# Fitting a minibinder to methylthioribose kinase

How does a small protein cover a greasy surface that is studded with charges? The site on this target, methylthioribose kinase from Sporomusa acidovorans, is mostly helical and mixes aromatic and aliphatic side chains with lysine, arginine and acids. A binder has to bury the first kind without stranding the second.

The target sequence, possibly one domain of the enzyme: MAKTPGFKEWYLSSIMADTAAYAGTELIRRTVGMAQVKDVTTIADEDKRAFAERVNILCAKDYIMNRTAFLKGEDFVAAVKAASAKA

The starting binder, 67 residues built around two helices: MEDPLLSPEMIGLKPAAVGILADPVVKIIIEMDDDDDDDDDYEELLEELAEEVDKWMDKAEEILEKT

Predicted starting complex, target first:
């Protein structure tokens, strides 16, 4: 049997999907900004930065491509965890 | 394309939600800087992110119920 959500529930999910899409876009924008910082004394920082950049990009892609699936805070967290595990 | 959705209050809240979510996520990922055995701290930061998102959603839900 199918369950039909009410108007308020439908609108709230629309807000969350928009939030996921915008957050993903901002993560990509922030990743480009992180790539501008360089220092010769931070080779280990470069490895950590590269990891963070991969996680950001994977997470942002998930937020944008699957935005209608992001309905609660735990959904957003799960995407960060999945991106971190694959990075 | 115009999006003449709902009350002005709800329209103004959508942009704020982006800042509330994106800033914490970027900070958590950047500060994950692997101290190698900070997986527990990483999990706590993610849980705090989920709580902030849930608080935001609760607030939006309250506004919807008023309208």
């Amino acid at each position: 049997m199918a369950k039909t959500p009410g108007f308020k529930e439908w609108y709230l999910s629309s807000i969350m999907a928009d939030t996921a899409a915008y957050a993903g876009t901002e993560l990509i924008r922030r990743t480009v900004g992180m790539a501008q910082v360089k220092d010769v004394t931070t080779i280990a920082d470069e490895d950590k930065r590269a990891f963070a950049e991969r996680v950001n990009i994977l997470c942002a892609k998930d937020y944008i491509m699957n935005r209608t699936a992001f309905l609660k805070g735990e959904d957003f967290v799960a995407a960060v965890k999945a991106a971190s595990a694959k990075a | 394309m115009e999006d003449p959705l709902l009350s002005p209050e709800m329209i103004g809240l959508k942009p704020a939600a982006v800042g509330i979510l994106a800033d914490p996520v970027v900070k958590i990922i950047i500060e994950m800087d692997d101290d190698d055995d900070d997986d527990d701290d990483y999990e706590e930061l993610l849980e705090e992110l989920a709580e902030e998102v849930d608080k935001w959603m609760d607030k939006a839900e309250e506004i919807l119920e008023k309208t």

All structures and binding effects here come from computation, not measurement. Each mutant is compared with the parent sequence, meaning the best design so far, and its changes are carried forward only if it is predicted to do better.

## M32->N

Binder M32, in the first helix, rests against target F51. How does M32->N change affinity for the target?

Prediction: It probably leaves it unchanged. The short, polar asparagine only grazes F51, while binder L5 gains contact with target F7 and binder W56 hydrogen-bonds to target T19. The methionine's contact seems dispensable in this design.

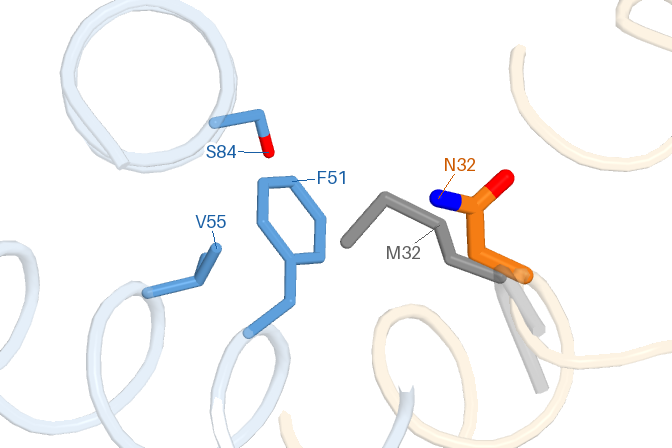
M32->N near target F51, V55 and S84, with the old side chain gray, the new one orange and target residues blue. These views use one predicted model apiece and draw its polar contacts as dashes; only those that persist from model to model count as bonds in the text.

## L46->A

Binder L46, in the second helix, lies across target V77, V80 and K81. True or false: with L46->A, the binder no longer binds as well as the parent sequence.

Prediction: False; it binds just as well. Alanine reaches only V77, and binder D33 picks up target F51. A residue can evidently touch several neighbors without being essential.

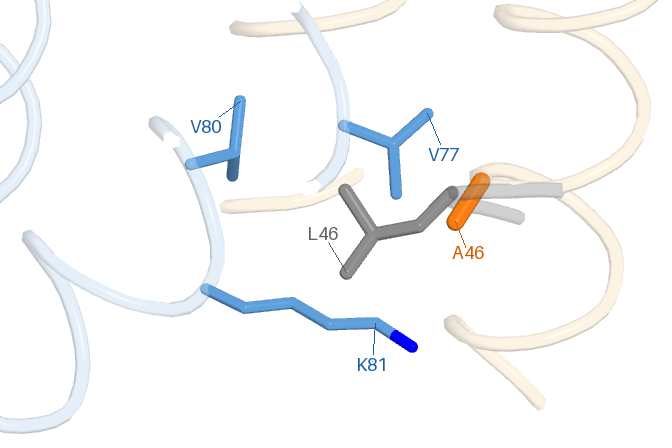
L46->A beside target V77, V80 and K81.

## I30->V

Binder I30, in the first helix, just brushes target M34. Gain, loss or no change from I30->V?

Prediction: No change. Valine, one carbon smaller, makes no lasting contact, and binder D33 again meets target F51. There was probably little to lose.

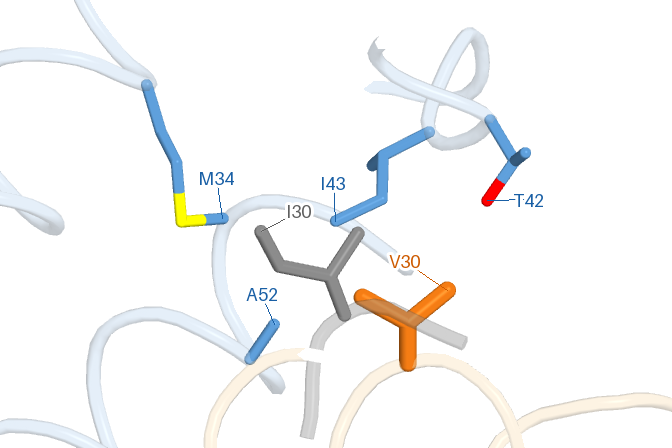
I30->V with target M34, T42, I43 and A52.

## K14->R

Binder K14, in the first helix, leans on target I15 and forms a salt bridge with target D18. Would K14->R hurt the binder's grip?

Prediction: No, it would improve it, and this mutant becomes the parent sequence. Arginine keeps the positive charge but finds no stable partner on the target, while binder L64 gains packing against target K8. These contacts do not explain the improvement.

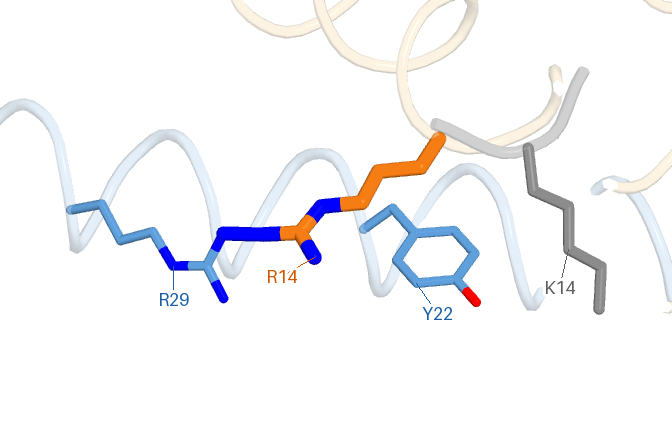
K14->R near target Y22 and R29, with the old binder laid onto the new pose.

## A17->V

Binder A17, in the first helix, sits against target T19. How would A17->V change the binder's engagement with the target?

Prediction: It weakens engagement. Valine still touches T19, but binder W56 loses target M16. A branched side chain may be too bulky here, nudging nearby surfaces apart.

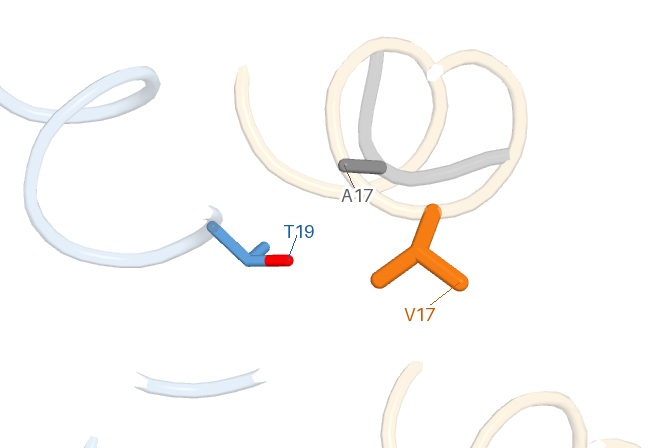
A17->V against target T19, with the old binder laid onto the new pose.

## V18->A

In the current parent sequence, V18 of the first helix makes no persistent target contact. Does the V18->A mutant show enhanced affinity?

Prediction: No, comparable. Alanine settles against target Y22 and E26, and binder R14 touches target D18. Meanwhile binder L46 loses target V80 and binder W56 loses target M16, so gains and losses may cancel.

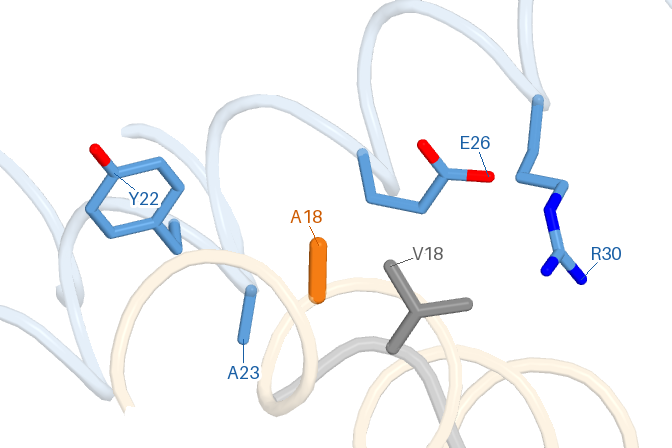
V18->A near target Y22, A23, E26 and R30.

## I29->K

Binder I29, in the first helix, nestles among target A52, V55 and N56. How does I29->K change affinity for the target?

Prediction: It probably lowers it. Lysine retains only N56, and binder L64 loses its packing on target K8. The largely nonpolar patch likely suits a compact hydrocarbon better than a charge that needs water or an acidic partner.

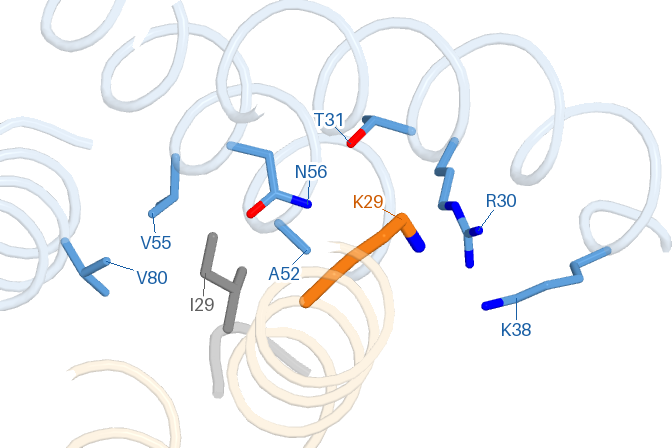
I29->K among target residues including A52, V55, N56 and V80.

## L21->I and M57->Y

Binder L21, in the first helix, touches target T19, A23 and F76. Binder M57, in the second, touches target L12 and M16. True or false: with L21->I and M57->Y, the binder no longer binds as well as the parent sequence.

Prediction: False; it binds better now, and both changes are kept. I21 trades T19 for target Y63 while holding A23 and F76. Y57 keeps the methionine's partners and adds target L71 and K72, plausibly because a broad ring covers more hydrocarbon, including a lysine's stem. Binder A17 gains target Y22 and A23, though binder M10 loses target Y11. Neither change can be credited alone.

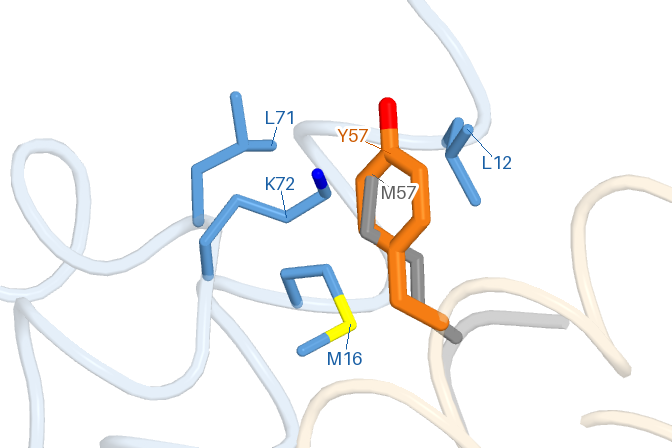
M57->Y with target L12, M16, L71 and K72.

## A17->I

Binder A17 now fits against target T19, Y22 and A23. Gain, loss or no change from A17->I?

Prediction: Loss. Isoleucine touches only T19. Binder L13 loses target Y22 and binder I21 loses target Y63, despite new contacts from binder V18 and V53. As with valine, extra bulk probably prevents a close approach.

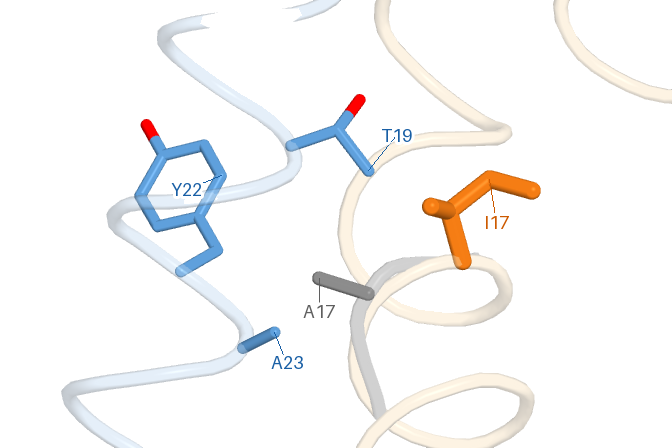
A17->I facing target T19, Y22 and A23.

## W56->A

Binder W56, in the second helix, lies on target M16 and hydrogen-bonds to target T19. Would W56->A hurt the binder's grip?

Prediction: Yes, it would weaken binding. Alanine loses both contacts, and binder L13 leaves target Y22, although binder R14 forms a salt bridge with target D18. Tryptophan likely suits this spot because its ring offers both a nonpolar face and a hydrogen-bond donor.

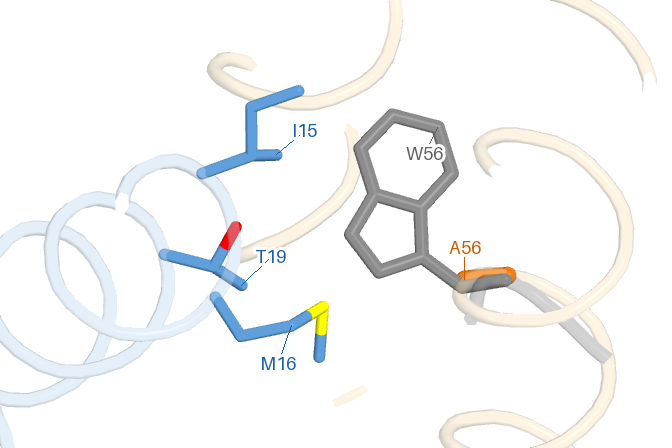
W56->A near target I15, M16 and T19.

## I28->F, D34->E and L64->V

In the binder's first helix, I28 skims target V80 and D34 has no regular partner. In the second, L64 touches target Y11 and L12 and makes a backbone hydrogen bond to target K8. How would I28->F, D34->E and L64->V together change engagement?

Prediction: They strengthen engagement, and all three enter the parent sequence. F28 rests on V80, E34 stays free, and V64 packs against K8, Y11 and L12 without the hydrogen bond. Binder L5 gains target F7 and W10, and binder D33 swaps target F51 for a backbone hydrogen bond to target K48. Binder V25 gives up V80. Better nonpolar fit may be responsible, but the changes' shares cannot be separated.

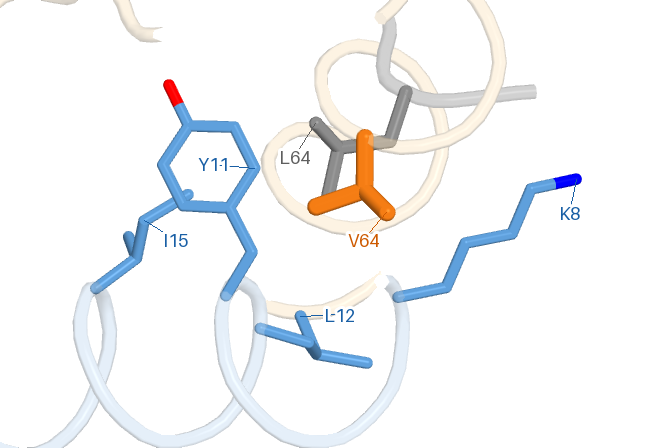
L64->V with target K8, Y11, L12 and I15.

## V26->L

Binder V26, in the first helix, lies against target R30. Does the V26->L mutant show enhanced affinity?

Prediction: No, comparable. Leucine keeps R30 and reaches target D39. Binder A22 and M32 gain contacts while binder L5 and T67 lose some. Extra hydrocarbon beside charged residues probably earns little.

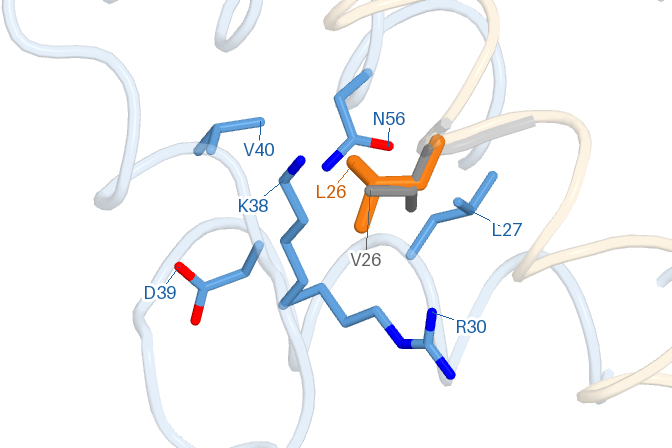
V26->L among target residues including L27, R30 and D39.

## V18->A

The parent sequence has evolved since this change was first tried, and binder V18 now touches target E26. How does V18->A change affinity here?

Prediction: It probably lowers it. Alanine contacts target Y22 instead. In the binder's opening loop, L5, L6 and I11 lose contacts with target W10, Y11 and I15, respectively, despite gains elsewhere that include a salt bridge from binder R14 to target D18. Valine may now help position that end of the binder.

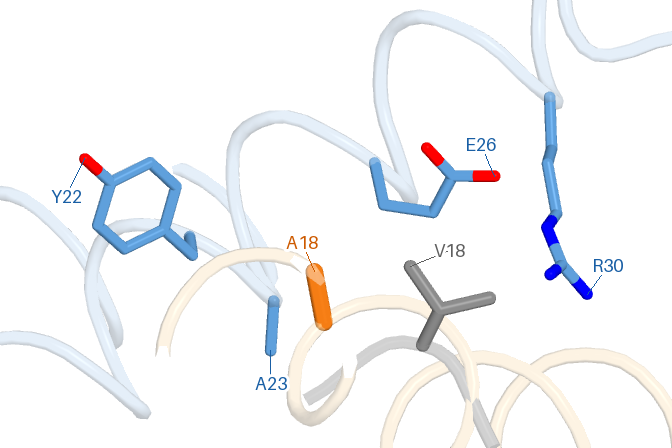
V18->A beside target Y22, A23, E26 and R30.

## A50->S

Binder A50, in the second helix, sits over target G73. True or false: with A50->S, the binder no longer binds as well as the parent sequence.

Prediction: False; it binds just as well. Serine keeps the G73 contact, though binder L5 loses target W10. Either side chain seems small enough to approach the glycine.

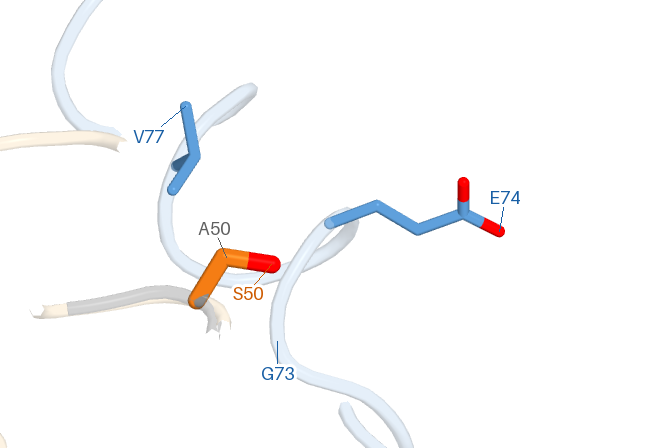
A50->S near target G73, E74 and V77.

## I63->P and V64->R

Near the end of the binder's second helix, I63 makes no consistent contact, while V64 touches target K8, Y11 and L12. Gain, loss or no change from I63->P with V64->R?

Prediction: Loss. Neither new residue holds the target, and binder L5 lets go of target F7, W10 and Y11. Proline may disrupt the helix, and arginine brings positive charge toward K8. Either or both could be responsible.

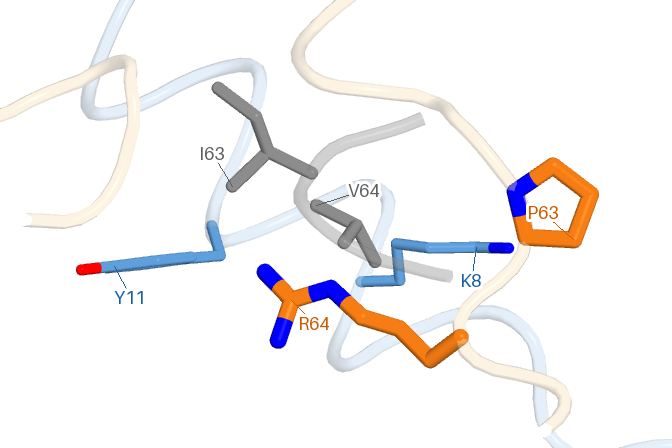
I63->P and V64->R near target K8 and Y11, with the old binder laid onto the new pose.

## D33->A

Binder D33, in the first helix, touches target K48 and makes a backbone hydrogen bond with it. Would D33->A hurt the binder's grip?

Prediction: No, it would improve it, giving a new parent sequence. Alanine leaves K48 and tucks against target F51 and A52. Binder M32 gains target V55 and binder E34 gains target I43, while binder L5 loses target W10. Removing a carboxylate probably lets the helix settle onto this nonpolar surface.

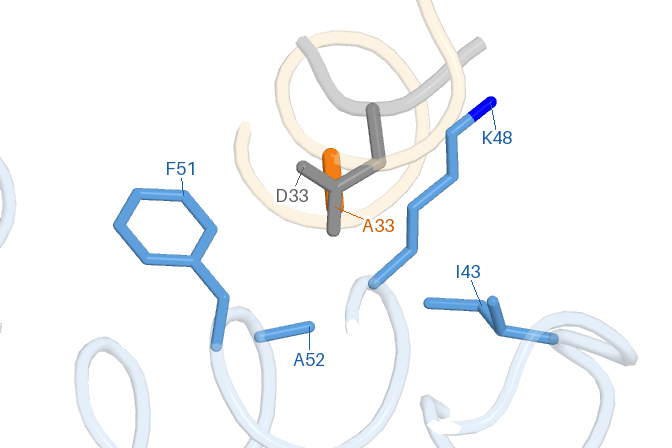
D33->A with target I43, K48, F51 and A52.

## V18->A and D23->G

In the first helix, binder V18 touches target E26, and binder D23 forms a salt bridge with target R30. How would V18->A with D23->G change engagement?

Prediction: The pair weakens engagement. A18 shifts to target Y22, and G23 hardly reaches R30. Binder I11 loses target I15, and binder L13 loses target D18 and T19, although binder R14 pairs with D18. The missing R30 salt bridge may contribute, but this mutant cannot isolate it.

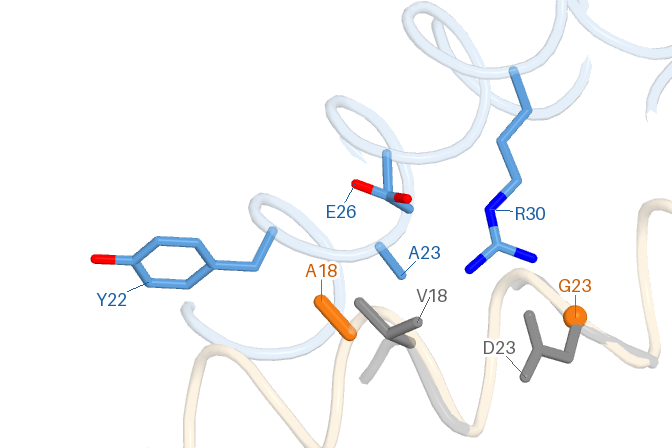
V18->A and D23->G near target Y22, A23, E26 and R30.

## V18->A

Here binder V18, still against target E26, changes while binder D23 stays. Does the V18->A mutant show enhanced affinity?

Prediction: No, diminished. Alanine touches target Y22 and A23, and binder L6, I11 and L13 lose contacts with target Y11, I15 and D18, respectively. New contacts from binder D3, L5 and R14 apparently fail to compensate. This change alone is costly, so the effect of D23->G remains unknown.

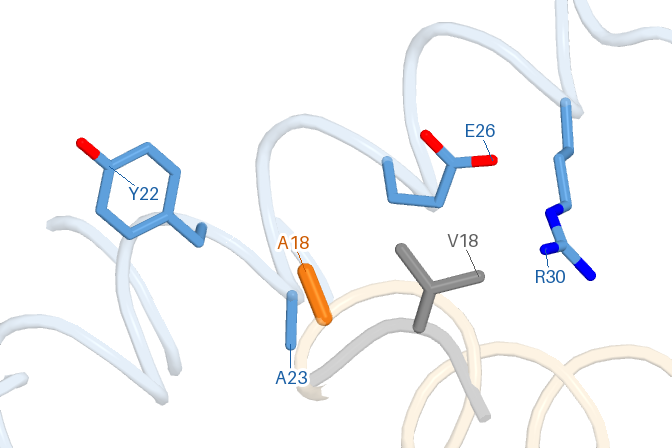
V18->A with target Y22, A23, E26 and R30.

## What this target wants from a binder

The best design carries K14->R, L21->I, I28->F, D33->A, D34->E, M57->Y and L64->V. It is predicted to bind far better than the starting binder, with a confidently modelled interface.

Its sequence: MEDPLLSPEMIGLRPAAVGIIADPVVKFIIEMAEDDDDDDDYEELLEELAEEVDKWYDKAEEIVEKT

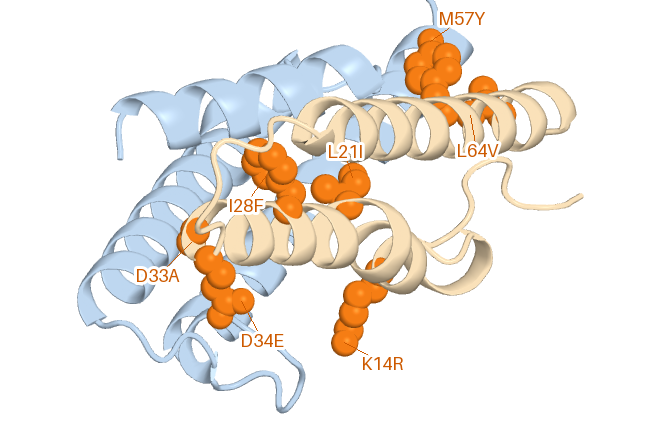
The whole final complex, with the target pale blue, the binder pale orange and side chains that differ from the start as orange spheres.

The predictions favor nonpolar side chains sized to their surroundings. Binder position 17 prefers alanine against target T19, Y22 and A23, and position 33 prefers alanine to aspartate beside target F51 and A52. Position 29 favors a hydrophobe at target A52 and V55, and position 56 favors tryptophan at target M16 and T19. Valine is preferred at position 18 in the later designs, where it meets target E26.

Binder I21, F28, Y57 and V64 extend the nonpolar coverage, though each arrived with other changes. Salt bridges from binder D23 to target R30 and from binder E65 to target K8 accompany this packing, their individual worth untested. Arginine is favored over lysine at binder position 14 for unclear reasons, while positions 26, 30, 32, 46 and 50 tolerate the changes tried.

The predictions argue against bulk at binder position 17, positive charge at 29, removing the ring at 56, and combining proline at 63 with arginine at 64. They also discourage chasing a salt bridge to target D18 at the expense of packing, since it appears repeatedly in mutants predicted to bind less well.